The binder, a nanobody, covers a surface of a bacterial glutaredoxin family protein formed by a long N-terminal loop, rich in lysine and arginine, and the neighbouring strands, turns and helices.

Target sequence: MTEVASPARKERRPRKTKKQPRVLMFSTPSCSFCTKAKRYFRQKGVRFRDIDVSRDQAAARDMQRRTGQMGVPVIDIGGRIIVGFDQSKIDQLLGL

Starting nanobody: EVQLVESGGGLVQPGGSLRLSCAASGFTFGFYDMAWFRQAPGKEREFVAESYFDGSTDYGASVVGRFTMSRDDSKNTVYLQMNSLRAEDTAVYYCAAYWTSYDGISEYYWGQGTLVTVSS

Computed backbone of the complex, before any changes:
């Protein structure tokens, strides 16, 4: 097995310490519900990655492939897709 | 296919410095937590440093203040700057990429490792 030829070794396991699920938010600058969602996340101390799909064609294609959606916001909480700013569902998935 | 390729390991004297690199491919770099772990002979793998998916960092207690993790988005590469090295820092250093699902299960991808030896 060599560095050039070898794929990374994969492992799945429970984390030893509790951590927040991955939160990805696909957005555009002109999206008012995206702005509301980002403000909510910051208010609640939720770590998230903001992905501007108007500037990143690869990210836009990834969003469409993963969710079937062309519109924003799309929020991916640890693999669960939320279309739009559905605060009730977000709270449920994050334990807020 | 996910690949993580560490480099920059070698022999260094105590008090010296090294910079490790991990080049990532096969996944969307910014969607993952990136981390460095190390494993000394006969010991369990130890957490060293983490760059969380939002860009924040955290460090293991034994290296905080001496090691700095950073990233270069244009090269899909993370770095570990190791200063003030000590004999106990001798280990194989592994790059990892992972994410945590909503139910608390994490999916890790591990590199092959790069050896760092701190010796007179």

All structures and binding changes described here are computed, not observed. Numbering runs sequentially along each chain, without an antibody scheme. Substitutions are always in the binder, and each candidate is compared with the parent sequence, the best design up to that point.

## Candidate 1: Y52F

Binder Y52, in CDR2, rests against target R47 and hydrogen bonds to the target's Q20 backbone. What does Y52F do?

Prediction: It is tolerated, with essentially no change, and the parent sequence stays. F52 lies against target K19 and R47 without the hydrogen bond, suggesting that the hydroxyl contributes little.

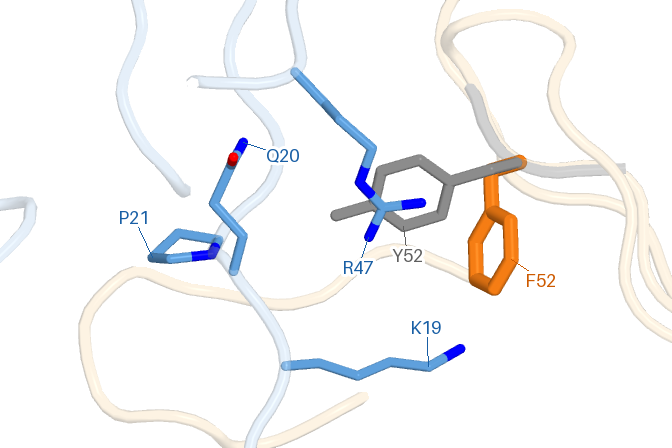
Y52F near target K19, Q20 and R47, with the old side chain gray, the new one orange and target residues blue. Dashes in these pictures mark polar contacts in a single prediction; some don't hold up in repeat predictions, and the text doesn't count them.

## Candidate 2: E50Y, I105L, Y109L

E50 in CDR2 forms a salt bridge with target K19, while in CDR3, I105 touches target R12 and Y109 touches target A8 and K10. How do E50Y, I105L and Y109L fare together?

Prediction: Affinity is far lower, and the candidate is dropped. No reliable complex emerges. Losing the charge pair may matter, but its effect is not isolated.

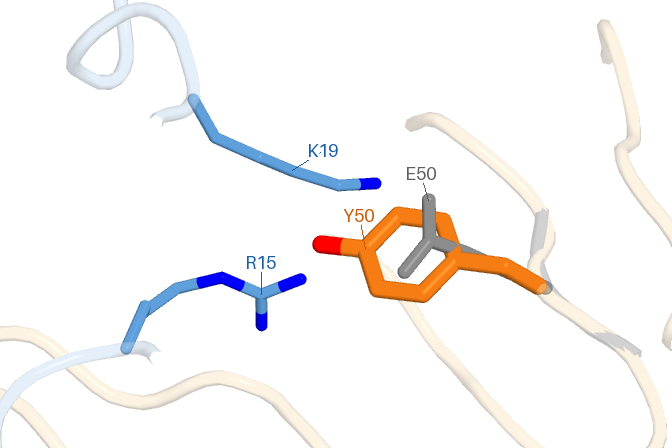
E50Y overlaid on the parent's pose, with target R15 and K19.

## Candidate 3: Y98W

Y98, in CDR3, only grazes target K19. What follows from Y98W?

Prediction: The substitution is damaging and is not kept. The binding arrangement becomes uncertain, and so slight an original contact does not explain why.

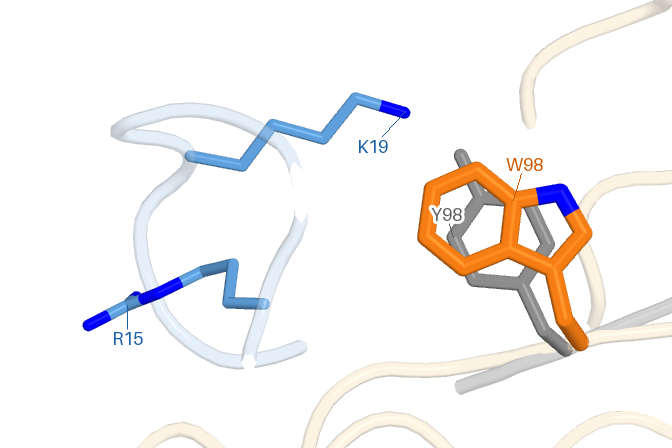
Y98W with target R15 and K19.

## Candidate 4: S56P, S101R, I105F

S56 in CDR2 hydrogen bonds to target R47. In CDR3, S101 brushes target P21 and G78, and I105 meets target R12. What is the effect of S56P, S101R and I105F?

Prediction: Affinity is higher, and this becomes the parent sequence. F105 spreads over target R12, R13 and P14, and R101 lies against R12 despite their like charges. P56 has no lasting contact, and binder Y52 and F53 lose some of theirs. The broad ring at 105 may outweigh these costs, though no single substitution can take the credit.

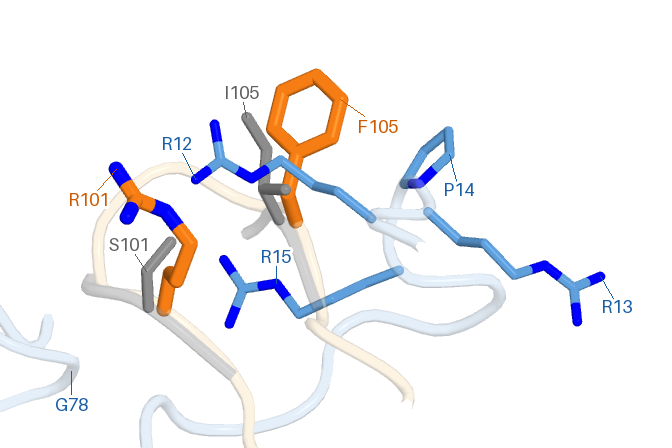
I105F and S101R with target R12, R13, P14, R15 and G78.

## Candidate 5: F31Y

F31, in CDR1, sits against target L24 and I51, and its backbone hydrogen bonds to target R22. How does F31Y compare?

Prediction: It is advantageous and joins the parent sequence. Y31 keeps those contacts, touches target F26 and hydrogen bonds to target D62, while binder G30 regains a backbone bond to target R49. Tyrosine probably suits this hydrophobic patch because its hydroxyl finds an acidic partner at the edge.

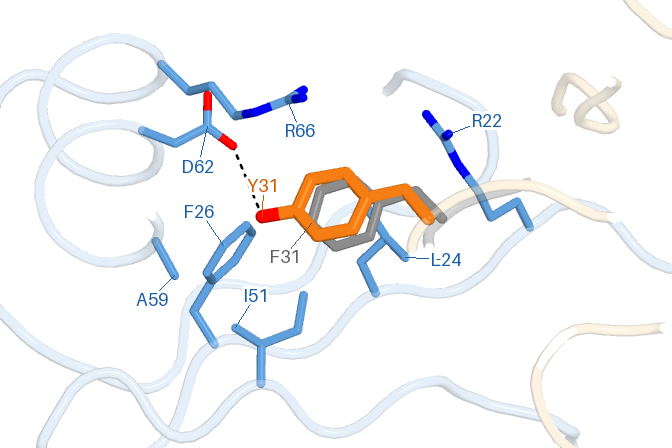
F31Y with target R22, L24, F26, I51 and D62.

## Candidate 6: Y32L, G55Y, R101V

Y32 in CDR1 skims target R22, and G55 in CDR2 has no regular partner. R101 leans on target R12, and its backbone bonds to target R15. What happens with Y32L, G55Y and R101V?

Prediction: The combination is severely damaging and is discarded. With no dependable structure, lost contacts at 101 cannot be told apart from possible changes in loop shape.

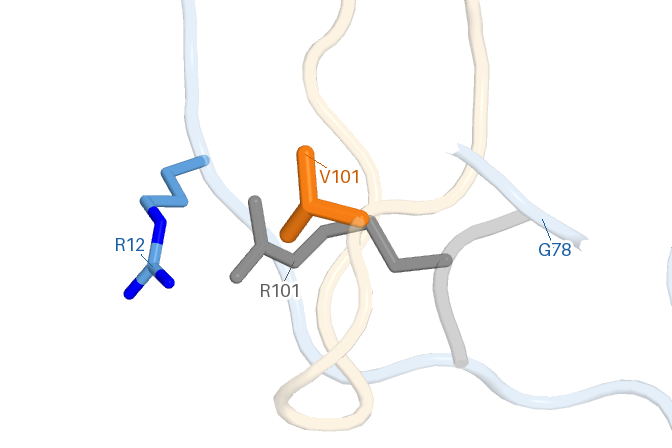
R101V with target R12 and G78.

## Candidate 7: Y108P

Y108, in CDR3, lies against target E11 and R13 and pairs backbone to backbone with E11. What does Y108P do?

Prediction: Affinity is much lower, so the parent sequence stands. The complex cannot be modelled with confidence. Proline lacks both the ring and the backbone NH of tyrosine, and likely disrupts pairing with the target loop.

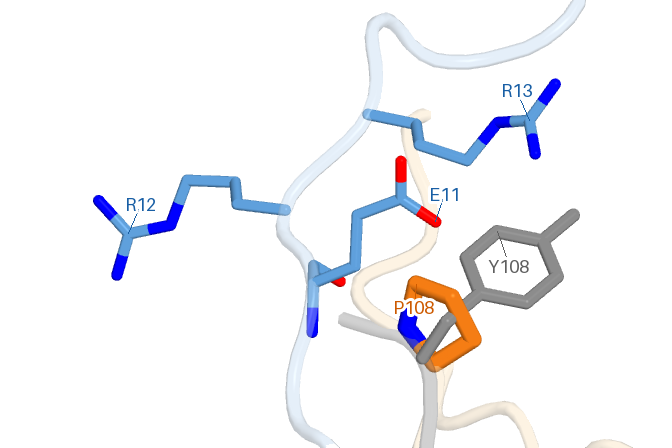
Y108P overlaid on the parent's pose, with target E11, R12 and R13.

## Candidate 8: Y109W

Y109 rests on target A8 and K10. Does Y109W make a difference?

Prediction: It is tolerated, leaving affinity about level, and is not adopted here. W109 touches the same residues, so either aromatic ring seems adequate.

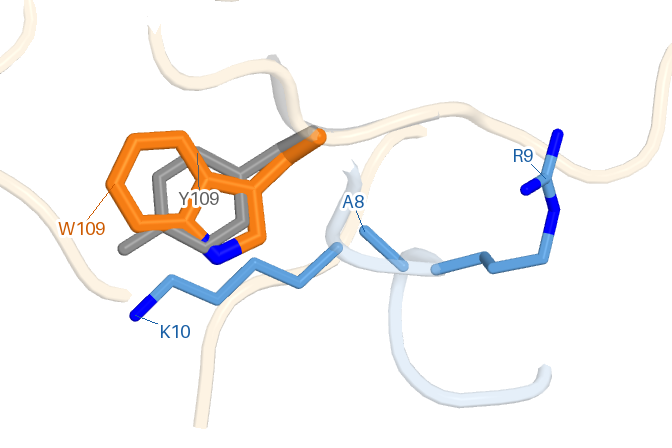
Y109W with target A8, R9 and K10.

## Candidate 9: W99Y, R101K, Y109V

W99, in CDR3, covers target R22, G78 and G79. R101 meets target R12 and R15, and Y109 meets target A8 and K10. How do W99Y, R101K and Y109V perform?

Prediction: Affinity is far lower, and none is kept. Y99 misses G79, K101 leaves R12 and R15, and V109 only skims target R9 and K10. Binder E1 and V2 also release target P7 and A8. Smaller side chains plausibly loosen several parts of the interface at once.

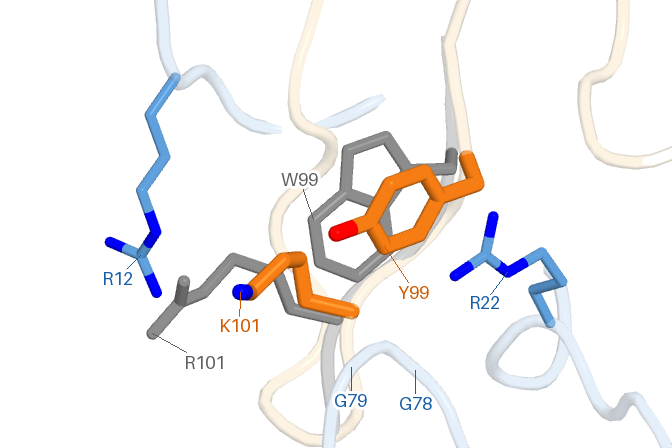
W99Y and R101K with target R12, R22, G78 and G79.

## Candidate 10: Y32R

Y32 has only a glancing contact with target R22. What comes of Y32R?

Prediction: The substitution is highly damaging and is rejected. R32 finds no steady partner, binder Y52 leaves target R47, and binder Q112 leaves target S6. Added positive charge near this basic surface, or loss of a ring that supports CDR1, could be responsible.

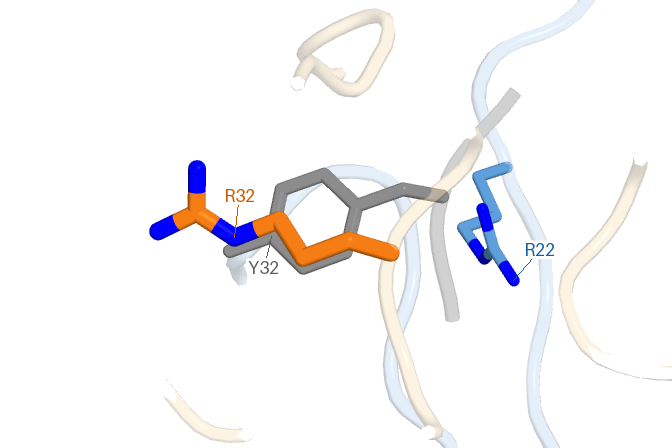
Y32R with target R22.

## Candidate 11: G30S, R101I, E107D

The backbone of G30, in CDR1, bonds to target R49. R101 contacts target R12 and R15, and E107 in CDR3 lies against R12 in a salt bridge. What do G30S, R101I and E107D bring?

Prediction: Affinity is much lower, and the parent sequence remains. S30 keeps the backbone bond and D107 the salt bridge, but D107 and I101 lose close packing on R12, and I101 loses the bond to R15. A looser hold on the target loop may contribute.

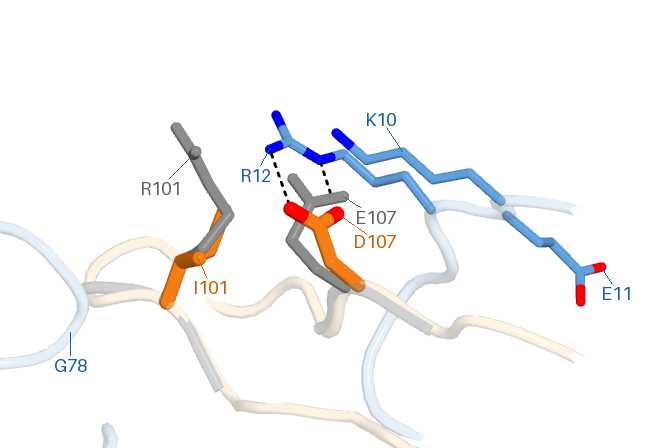
R101I and E107D with target K10, E11, R12 and G78.

## Candidate 12: E50I, T100P, S106I

E50 pairs with target K19. In CDR3, T100 touches target R15, Q20 and P21, and the backbones of T100 and S106 bond to target R22 and R13, respectively. How do E50I, T100P and S106I compare?

Prediction: The set is strongly damaging and goes no further. Both backbone bonds survive and I106 reaches R15, but P100 retains only P21 of its packing partners. I50 loses the salt bridge, and binder Y98 its hydrogen bond to K19. Leaving that lysine unpaired is one plausible cost.

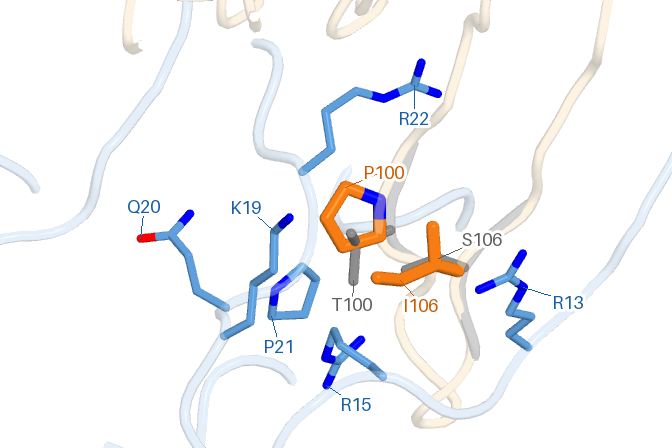
T100P and S106I with target R13, R15, Q20, P21 and R22.

## Candidate 13: Y32L, Y52V, P56A

Y32 brushes target R22, Y52 rests on target R47, and P56 grazes R47. What results from Y32L, Y52V and P56A?

Prediction: Affinity is lower, and the candidate is set aside. The substituted positions keep similar contacts, and binder F53 gains target V23 and R47. However, binder Y31 loses its bond to R22, and binder E1 and Y109 slip off target P7 and A8, so the effect may be indirect.

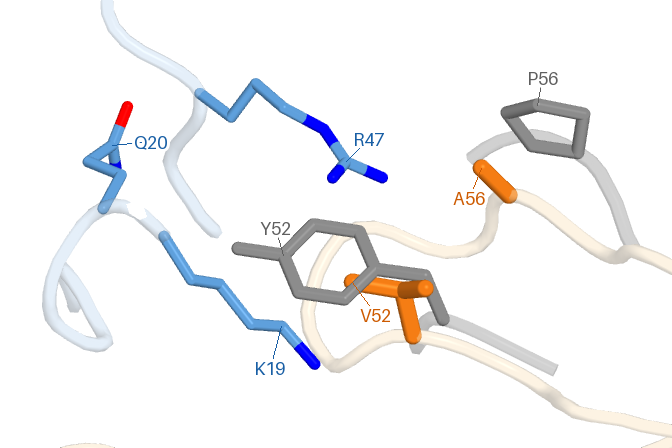
Y52V and P56A with target K19, Q20 and R47.

## Candidate 14: Y32L, Y102R, G104Y

Y32 lies near target R22. In CDR3, Y102 sits against target G78, R80 and L93, hydrogen bonding to the first two, and G104 pairs with the target's R15 backbone. What do Y32L, Y102R and G104Y do?

Prediction: They are very damaging together and are not retained. No trustworthy pose is found. Arginine at 102 might repel R80, and tyrosine at 104 might crowd a tight turn.

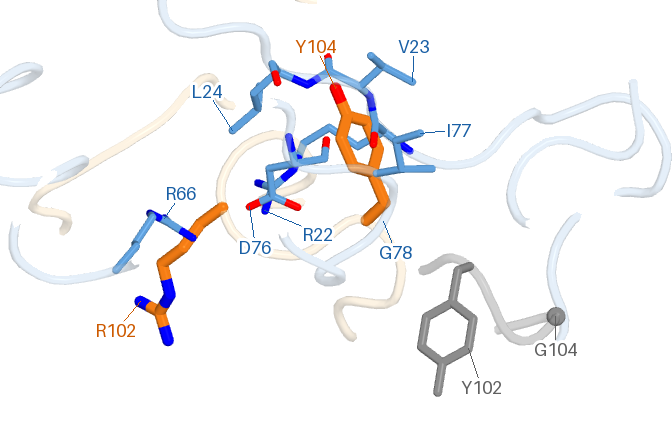
Y102R and G104Y overlaid on the parent's pose, with target R22, L24, R66, I77 and G78.

## Candidate 15: Y32F, Y52T, Y109W

Y32 grazes target R22, Y52 touches target R47, and Y109 touches target A8 and K10. How do Y32F, Y52T and Y109W fare?

Prediction: Affinity is higher, giving a new parent sequence. F32 and W109 keep the old contacts, while T52 only brushes R47. Binder F53 gains target V23 and R47, and binder D54 gains target F48, although CDR3 gives up some contacts with target R15 and K19. CDR2 may be better seated, but similar F53 gains appear in candidate 13, so the contacts explain this only partly.

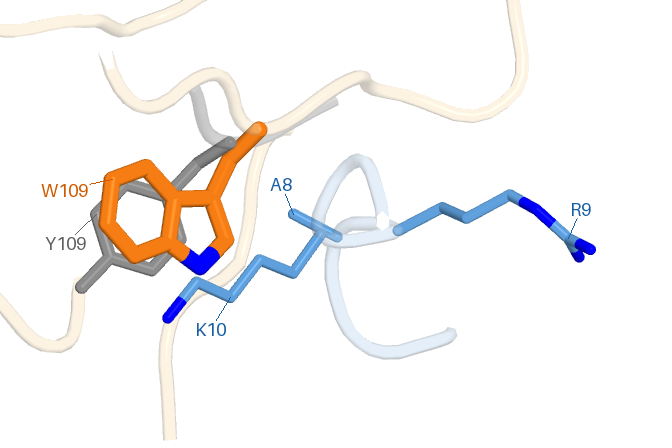
Y109W with target A8, R9 and K10.

## Candidate 16: Y98K

Y98 now rests against target K19. What is the effect of Y98K?

Prediction: Affinity is far lower, and tyrosine stays. The placement of the binder is unreliable. Lysine beside K19 may be repelled, but tryptophan also does worse here, which suggests that tyrosine's shape matters too.

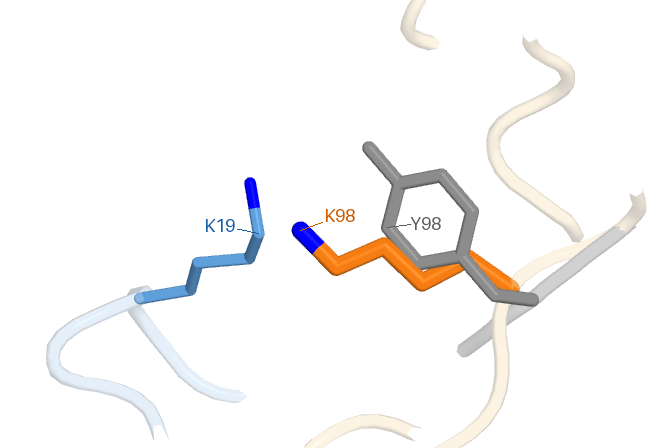
Y98K overlaid on the parent's pose, with target K19.

## Candidate 17: Y98F, Y102F, G104L

Y98 touches target K19, Y102 engages target G78, R80 and L93, and the G104 backbone now bonds to target T17. What follows from Y98F, Y102F and G104L?

Prediction: The trio is damaging and is not carried forward. F98 leaves K19, F102 loses L93 and the hydrogen bond to R80, and L104 trades the T17 bonds for contact with target Q20 and P21. The salt bridge from binder E50 to K19 also goes. New contacts from binder R101 and D103 to target R12 apparently do not compensate.

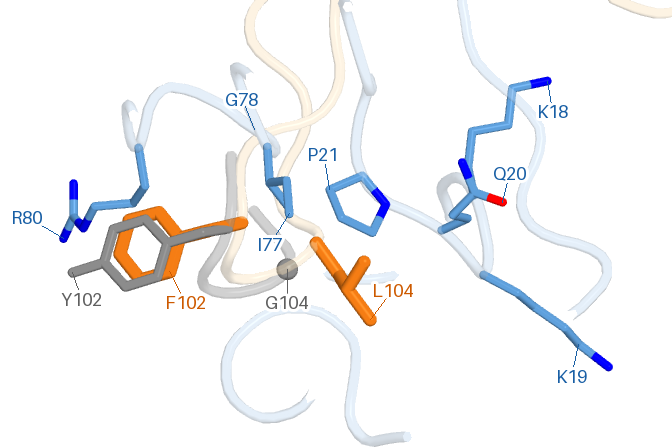
Y102F and G104L with target K19, Q20, P21, G78 and R80.

## Candidate 18: G30N

G30 bonds to target R49 through its backbone. What does G30N change?

Prediction: Affinity is lower, and glycine stays. N30 keeps the bond, and binder F32 and D33 gain polar contacts with R49, but binder F53 comes away from target R22, V23 and R47. A side chain at 30 may shift the loops at the expense of that packing.

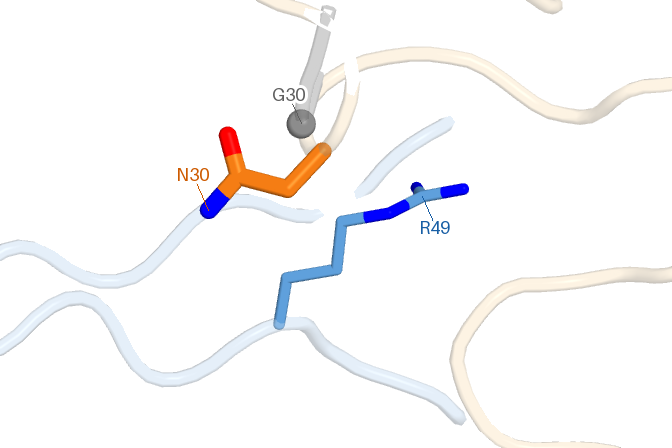
G30N with target R49.

## What this target wants

The best design is candidate 15, which carries F31Y, Y32F, Y52T, S56P, S101R, I105F and Y109W. Its modelled interface is confident, and its predicted affinity is far higher than that of the starting nanobody.

Final sequence: EVQLVESGGGLVQPGGSLRLSCAASGFTFGYFDMAWFRQAPGKEREFVAESTFDGPTDYGASVVGRFTMSRDDSKNTVYLQMNSLRAEDTAVYYCAAYWTRYDGFSEYWWGQGTLVTVSS

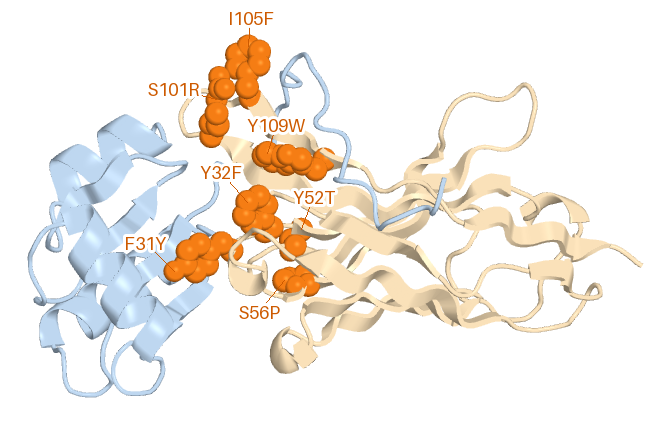
The final complex, with the target pale blue, the binder pale orange and side chains that differ from the start as orange spheres.

The predictions favor aromatic side chains against the target's folded body. The clearest case is binder Y31, which covers target L24, F26 and I51 and reaches D62. Binder F53 lies across target R22, V23 and R47 to R49, while binder W99 and Y102 cover the region around target G78 and R80.

Along the target's N-terminal loop, they favor backbone pairing through binder G104, S106, Y108 and W110, with F105 and an aromatic residue at 109 alongside. Binder E50, D54, D73 and E107 supply acidic partners for target K19, R47, R49 and K10, and tyrosine is preferred at binder position 98.

The predictions argue against proline at binder position 108, asparagine at 30, and positive charge at 32 or 98. Positive charge is not excluded everywhere: every candidate that replaces binder R101 has much lower predicted affinity, though each carries other substitutions as well.